# Tuning a helical minibinder against a Mesorhizobium protein

A phenylalanine on one of the target's helices, directly beside an aspartate, marked a site where oily and charged surfaces met. The target was an endonuclease domain-containing protein from an unclassified Mesorhizobium, possibly just one domain of it.

Target sequence: MRGAIEGLHARKQAPIGPYVADFVLHEKNLVIEVDGEHHFTPEQMEKDRTRDAWFGRQGYRVLRFSTGGLANSFDGCIEEILGEVGVM

Starting binder: MAELKEIKKKFKERMEEKVAYYKANPDPKAEVYFLFEMISFAFEFFKEAAKASGGSGGSRERRKERKEVARENFREFRKEFKKFRKKKKKQ

Co-folded model of the target and the binder:
């Protein structure tokens, strides 16, 4: 059983430079971040902007989802991710 | 068609195993980890379904079939995720 993910490898809690990404697909330069309910303070939004800019300079694209959004539209979120990596 | 049903059953069983694991092993970040495991399962499902459906002829129809099966699977993931999340809020 070679596994269906040959060529594409999803990693959780992946250290990338000064940050730990929630989820990353290195082969597609895609970082996925999942934010809790308290994420939307001005201070946290500025940290996100800095973090995302750094990832962008390294060639990564960042998709950011809230836990509420995932709970309400999980299938839509998955389709968005699969579209970004060219699977759907 | 029987291959897609078998792949769907395989991933449903793995999903149920992970739900049981997180119920037995409470973790403050379990919701996030469960979500990422389900994202990984969805990705693996689509890749396996594409392999099983990679026959000749009717490629547009095969692609539509894979998407429909994947959407059904994702809807089941959503139901399990909401149950897991609702159970966490009671704590």
């Amino acid at each position: 059983m070679r596994g269906a993910i040959e060529g594409l490898h999803a990693r959780k809690q992946a250290p990338i430079g000064p940050y730990v990404a929630d989820f990353v697909l290195h082969e597609k330069n895609l970082v996925i971040e999942v934010d809790g309910e308290h994420h939307f303070t001005p201070e946290q939004m500025e940290k996100d902007r800095t973090r995302d800019a750094w990832f962008g300079r390294q060639g990564y694209r960042v998709l950011r989802f809230s836990t509420g959004g995932l709970a309400n539209s999980f299938d839509g979120c998955i389709e968005e991710i699969l579209g970004e990596v060219g699977v759907m | 068609m029987a291959e897609l049903k078998e792949i769907k059953k395989k991933f449903k069983e793995r999903m149920e195993e992970k739900v049981a694991y997180y119920k037995a092993n409470p973790d403050p970040k379990a919701e996030v980890y469960f979500l990422f495991e389900m994202i990984s399962f969805a990705f693996e499902f689509f890749k396996e379904a594409a392999k099983a459906s990679g026959g000749s002829g009717g490629s547009r129809e095969r692609r539509k079939e894979r998407k429909e099966v994947a959407r059904e699977n994702f809807r089941e993931f959503r139901k399990e995720f909401k149950k897991f999340r609702k159970k966490k809020k009671k704590q």

The 91-residue binder faced that residue, target Phe74, with its second and third helices. All structures and binding changes here came from computational assessment of predicted interfaces, not from measurement. Each trial made substitutions in the best binder so far, called the baseline.

## Trial 1

Glutamate 31 was changed to aspartate and glutamate 37 to glutamine. In the second helix, the former had touched target Thr67 and the latter had formed a salt bridge with target Lys12. Predicted affinity decreased. No reliable pose emerged, so the loss of that charge pair was only a possible cause.

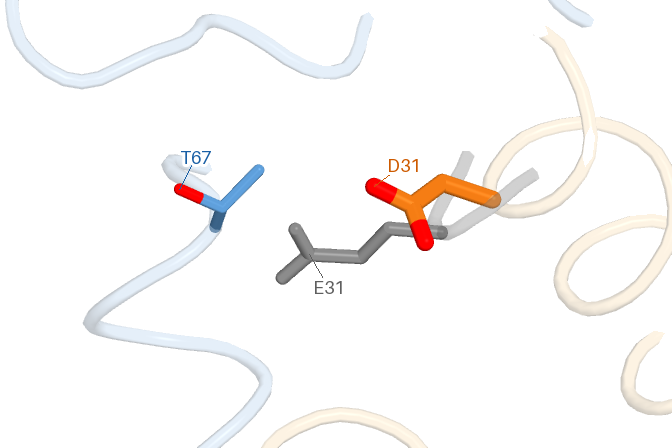
Glutamate 31 to aspartate near target Thr67, overlaid on the earlier pose, with the old side chain gray, the new orange and the target blue. Each close-up shows one of several predicted models, with close polar atoms joined by dashes; the description keeps to bonds found in a majority of the models.

## Trial 2

Phenylalanine 36 went to lysine and lysine 47 to asparagine, both in the second helix. The ring had rested on target Lys12, Asp22, Phe23 and Val34, and Lys47 on target Ile5. The variant was predicted to bind better and became the baseline.

In a shifted pose, Lys36 formed a salt bridge with target Asp22 while still lying against target Phe23 and Val34. Asn47 hydrogen-bonded to the backbone of target Leu8. Either new polar interaction could have helped.

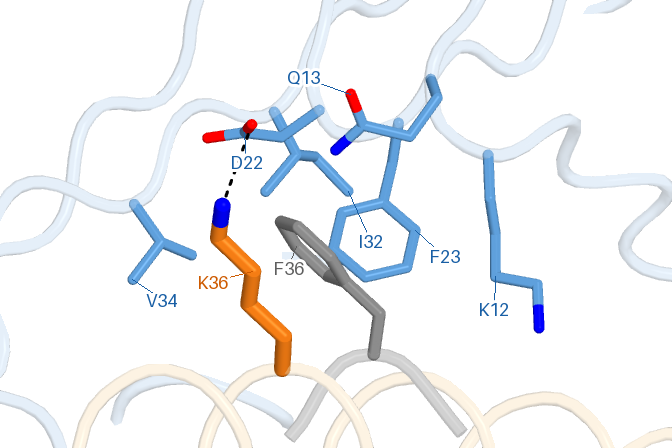
Phenylalanine 36 to lysine beside target Asp22, Phe23 and Val34.

## Trial 3

Phenylalanine 43, nestled among target Leu8, Ala10, Leu25, Ile32 and Ile81, was changed to leucine. This was predicted to be neutral and was not kept. Leucine only grazed the patch, but perhaps supplied enough hydrophobic surface.

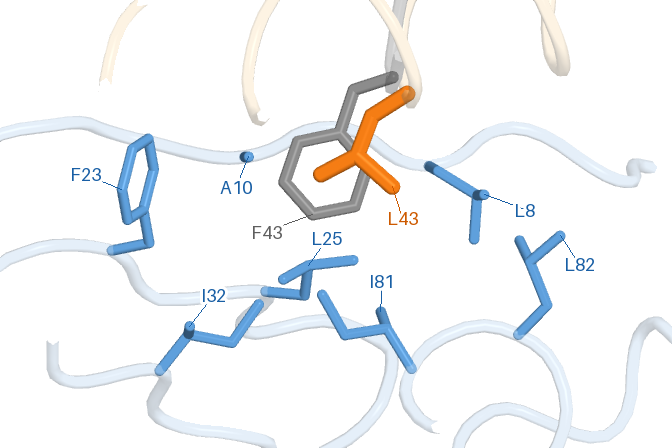
Phenylalanine 43 to leucine among target Leu8, Ala10 and Ile81.

## Trial 4

In the third helix, lysine 67 went to glutamate and lysine 82 to proline. The first had contacted target Met88; the second had brushed target Ala71 and Asn72. Predicted affinity hardly moved, and the baseline stayed. Neither replacement held a contact, but the pose shifted, and a new salt bridge from Arg78 to target Glu79 may have offset the losses.

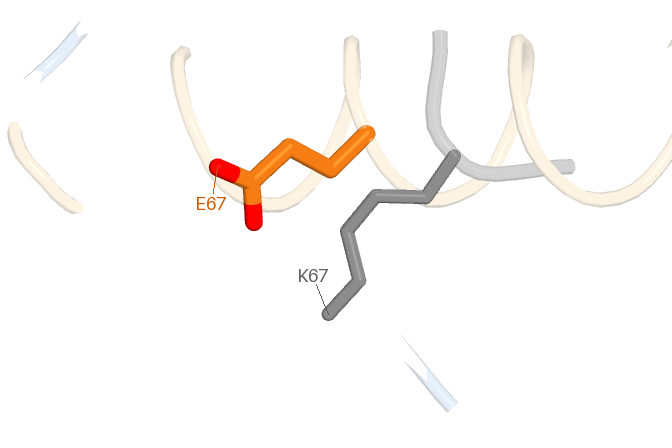
Lysine 67 to glutamate, with the old binder overlaid on the new pose.

## Trial 5

Phenylalanine 43, on the hydrophobic patch around target Leu8, went to alanine, and lysine 67, against target Met88, to serine. The pair was computed to be strongly unfavorable, with no dependable pose. Since position 67 had tolerated glutamate, the likelier cause was alanine leaving the patch uncovered.

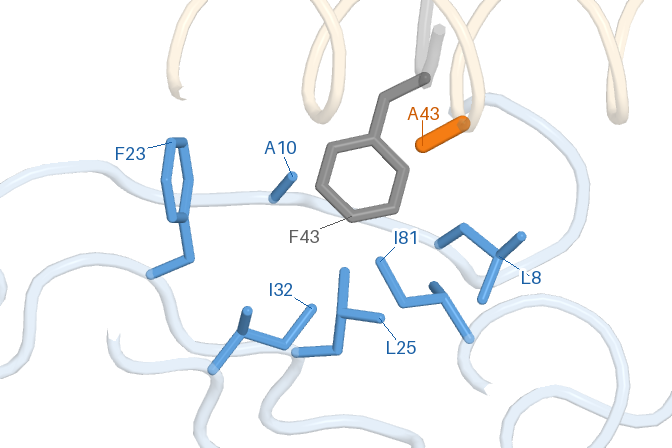
Phenylalanine 43 to alanine among target Leu8, Ile32 and Ile81.

## Trial 6

Lysine 82, lightly touching target Ala71 and Asn72, was changed to valine. The variant was predicted to bind about equally well and was set aside. Valine found no lasting contact, suggesting that this position contributed little.

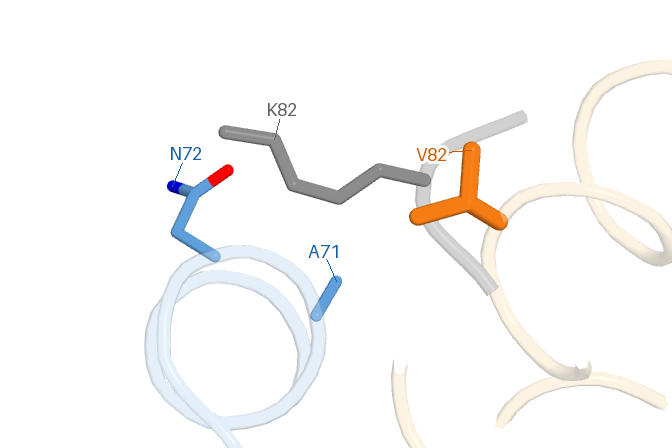
Lysine 82 to valine near target Ala71 and Asn72.

## Trial 7

Isoleucine 39 went to methionine and phenylalanine 43 to tyrosine. Ile39 had pressed against target Phe23 and Leu70, one helical turn from Phe43 on its patch. Predicted affinity decreased sharply, and the binder could not be placed reliably. A longer chain or a buried hydroxyl might each have disrupted the fit.

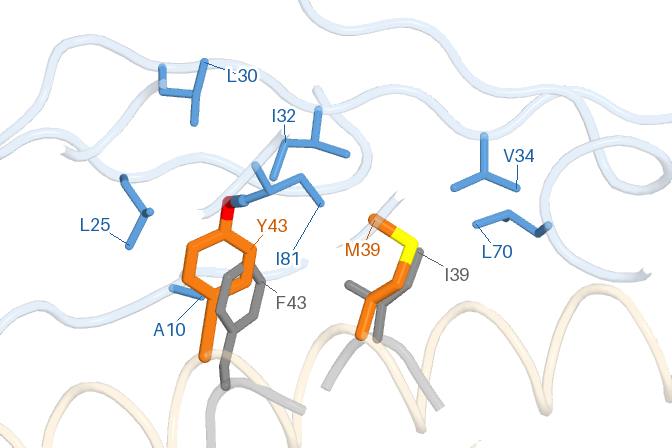
Isoleucine 39 to methionine and phenylalanine 43 to tyrosine among target Ile32, Leu70 and Ile81.

## Trial 8

Isoleucine 39, against target Phe23 and Leu70, was changed to arginine. This design was predicted to bind far more weakly. It gave no trustworthy pose, plausibly because burying a long, charged side chain among hydrophobic residues is costly.

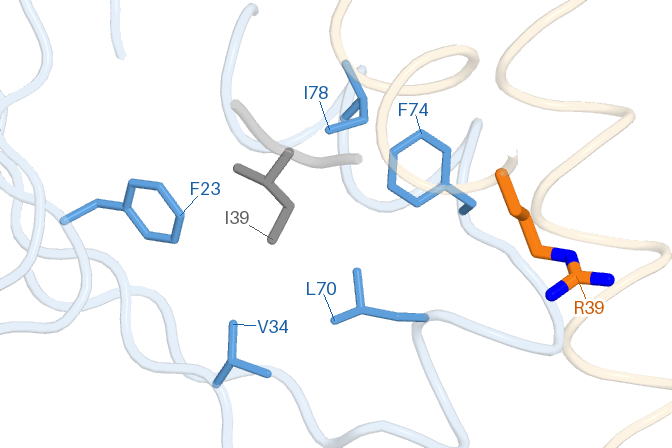
Isoleucine 39 to arginine, overlaid on the earlier pose, near target Phe23, Leu70 and Phe74.

## Trial 9

Asparagine 47, bonded to the backbone of target Leu8, went to arginine, and arginine 85, against target Ala71, to glutamate. The combination was predicted to be neutral, leaving the baseline in place. Glu85 lost contact, while Arg47 kept the hydrogen bond and reached target His9. Apparently either donor could serve at position 47.

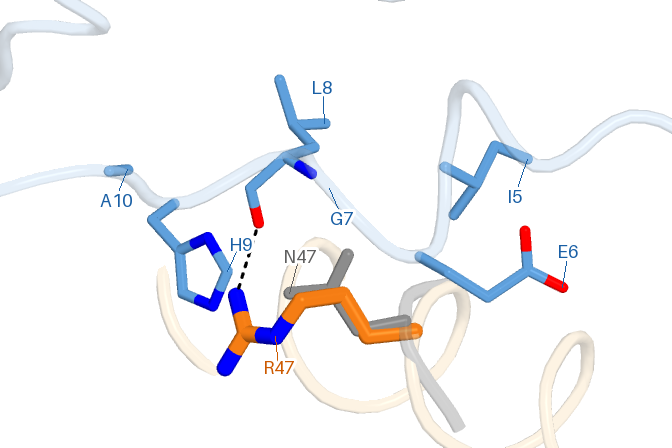
Asparagine 47 to arginine beside target Gly7, Leu8 and His9.

## Trial 10

Isoleucine 39 went to tyrosine and arginine 78 to phenylalanine. Ile39 had met target Phe23 and Leu70; Arg78 had paired with target Asp75 and hydrogen-bonded to the backbone of target Asn72. The substitutions were predicted to be highly deleterious. Without a credible pose, crowding at 39 and lost polar bonds at 78 both remained possible explanations.

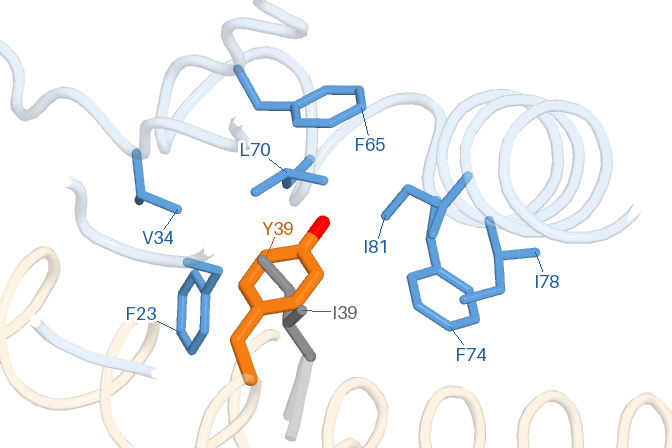
Isoleucine 39 to tyrosine among target Phe23, Leu70 and Ile78.

## Trial 11

Phenylalanine 81, resting on target Ala71 from the third helix, was changed to isoleucine. Predicted affinity increased, and the substitution was carried forward. The binder's Ile81 touched both target Ala71 and Phe74, suggesting that a compact, branched side chain fitted this surface better than a flat ring.

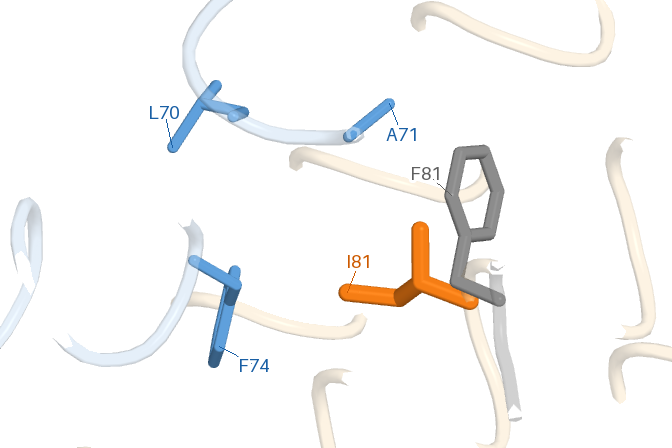
Phenylalanine 81 to isoleucine beside target Leu70, Ala71 and Phe74.

## Trial 12

Lysine 36, paired with target Asp22, went to glutamine, and phenylalanine 77, against target Phe74, to leucine. Computed binding was similar, so neither was kept. Leu77 retained its contact, and Gln36 still lay on target Phe23 and Val34 without the salt bridge, which therefore seemed dispensable.

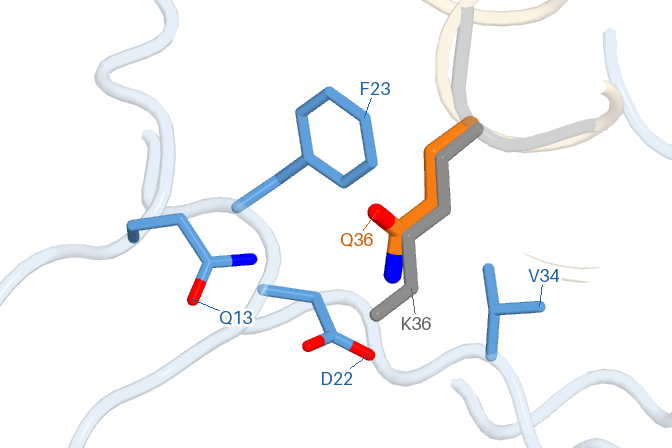
Lysine 36 to glutamine near target Asp22, Phe23 and Val34.

## Trial 13

Phenylalanine 43 to leucine was retried on the newer baseline, where the ring met target Leu8, Ala10, Phe23, Ile32 and Ile81. Again it was predicted to be neutral and was not adopted. Leucine made only glancing contacts, perhaps compensated by Ile39 reaching target Ile78.

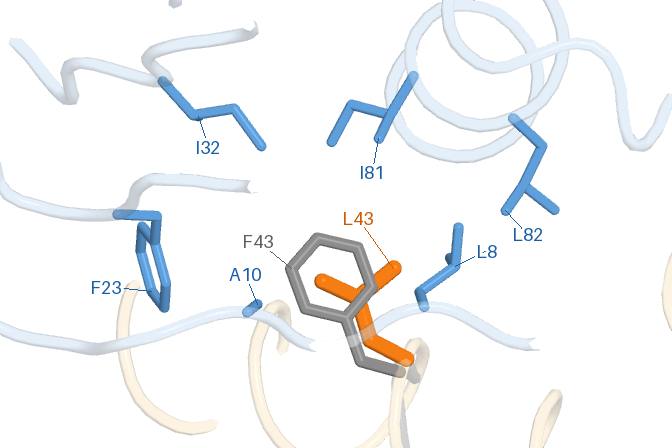
Phenylalanine 43 to leucine near target Ala10, Ile81 and Leu82.

## Trial 14

Alanine 52, a second-helix residue with no stable target contact, was changed to leucine. Predicted affinity stayed level, and the baseline stood. Leucine also found no partner, probably lying too far from the target.

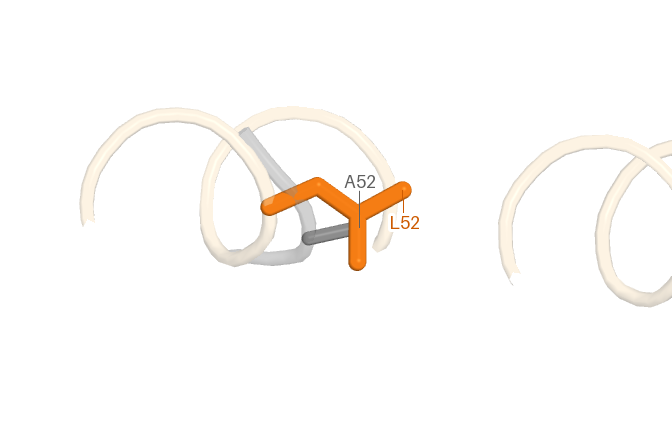
Alanine 52 to leucine, with no target residue close enough to draw.

## Trial 15

Lysine 36, against target Asp22, Phe23 and Val34, was changed to valine. The substitution was computed to be very unfavorable and yielded no convincing pose. Because glutamine had been tolerated, lost charge alone seemed insufficient. Valine may have been too short, and its branching near the backbone suits helices poorly.

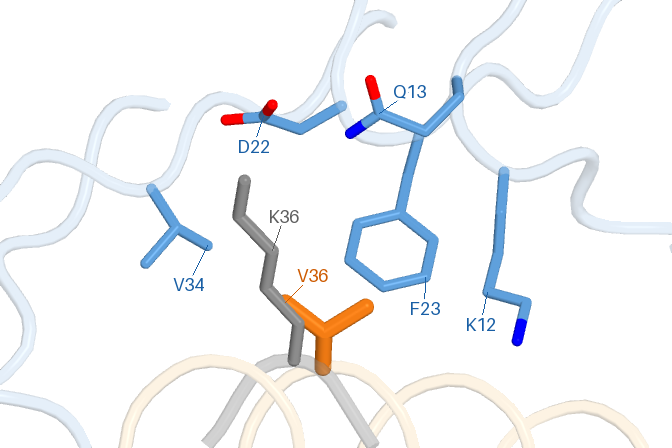
Lysine 36 to valine beside target Asp22, Phe23 and Val34.

## Trial 16

Glutamate 31, skimming target Thr67 and Ala71, went to aspartate, and phenylalanine 46, on target Leu8, Leu82 and Val87, to leucine. Together they were predicted to be neutral and were dropped.

Asp31 sat near the like-charged target Glu37, and Leu46 retained only target Leu82, yet neither drawback seemed costly. This hinted that glutamine 37 had caused the decline in trial 1, although the baseline differed.

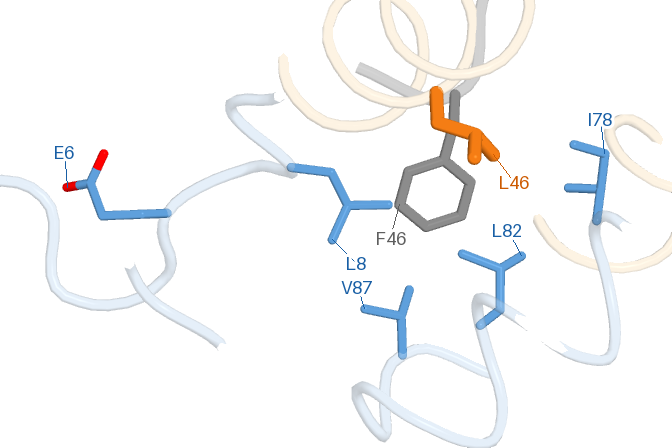
Phenylalanine 46 to leucine near target Leu8, Leu82 and Val87.

## Trial 17

Lysine 67, against target Met88, went to isoleucine, and phenylalanine 77, against target Phe74, to glutamine. The resulting design was predicted to bind more tightly and became the baseline.

Both positions kept their partners, while binder Ile39, Arg75 and Arg78 gained contacts with target Ile78, Asp75 and Phe74, respectively. Isoleucine may have suited the oily methionine better, but neither substitution was tested alone.

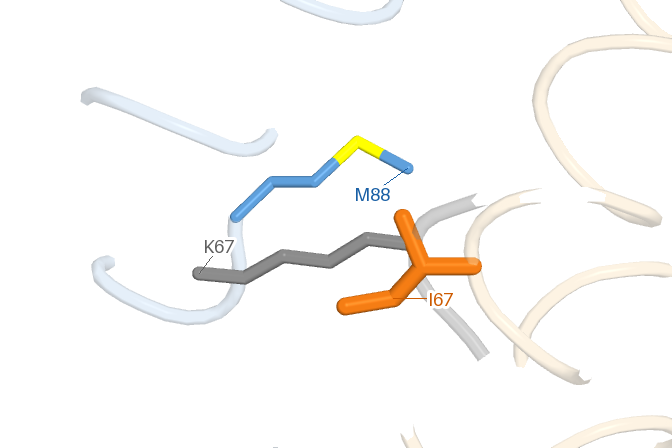
Lysine 67 to isoleucine beside target Met88.

## Trial 18

Methionine 38, on target Phe74, went to leucine, and phenylalanine 46, on target Leu8, Leu82 and Val87, to valine. Little changed in predicted affinity, and the baseline remained. Leu38 preserved its contact while Val46 reached only target Leu8, again suggesting that position 46 did not require a ring.

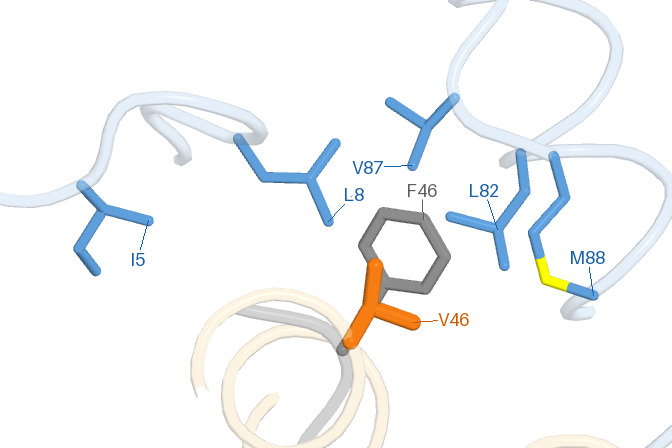
Phenylalanine 46 to valine near target Leu8, Leu82 and Val87.

## Trial 19

Isoleucine 39, against target Phe23, Leu70 and Ile78, went to valine, and serine 40, brushing target Lys12 and Phe23, to glycine. The pair was computed to be neutral and was not retained. Gly40 still grazed target Phe23, and valine kept isoleucine's partners, probably through its similar branched shape.

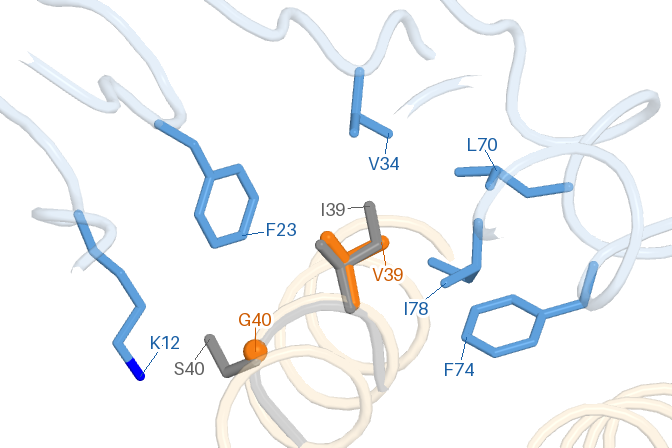
Isoleucine 39 to valine and serine 40 to glycine near target Lys12, Phe23, Leu70 and Ile78.

## What the predictions favored

The best design came from trial 17 and was predicted to bind far better than the start. It carried Lys36, Asn47, Ile67, Gln77 and Ile81.

Final binder: MAELKEIKKKFKERMEEKVAYYKANPDPKAEVYFLKEMISFAFEFFNEAAKASGGSGGSRERRKERIEVARENFREQRKEIKKFRKKKKKQ

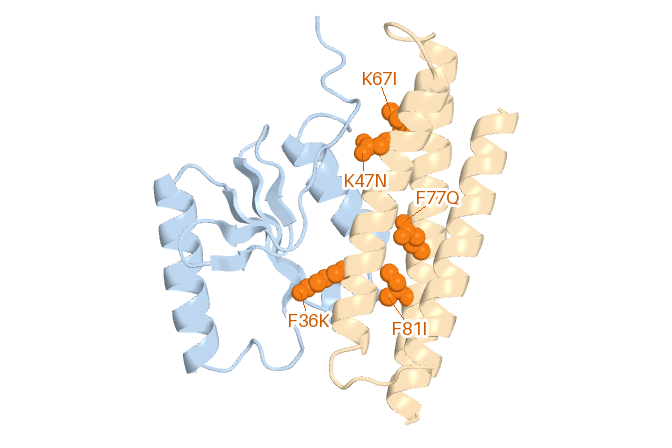
The final complex, with the target pale blue, the binder pale orange and the substituted side chains as orange spheres.

On the binder's second helix, the predictions favored isoleucine or valine at 39 and phenylalanine or leucine at 43, covering the target's hydrophobic center. Flanking these, they favored a long polar side chain at 36, near target Asp22, and a donor at 47 for the backbone of target Leu8.

On the third helix, they favored isoleucine at 81, against target Phe74, and the combination of Ile67 and Gln77. Binder Arg71 and Arg78 complemented target Glu79 and Asp75, and the binder's own Phe74, never varied, lay on target Ile78 and Leu82.

The clearest substitutions to avoid were arginine at 39 and valine at 36. Methionine or tyrosine at 39, alanine or tyrosine at 43, glutamine at 37 and phenylalanine at 78 also accompanied weaker predicted binding, though each was tested only alongside another substitution.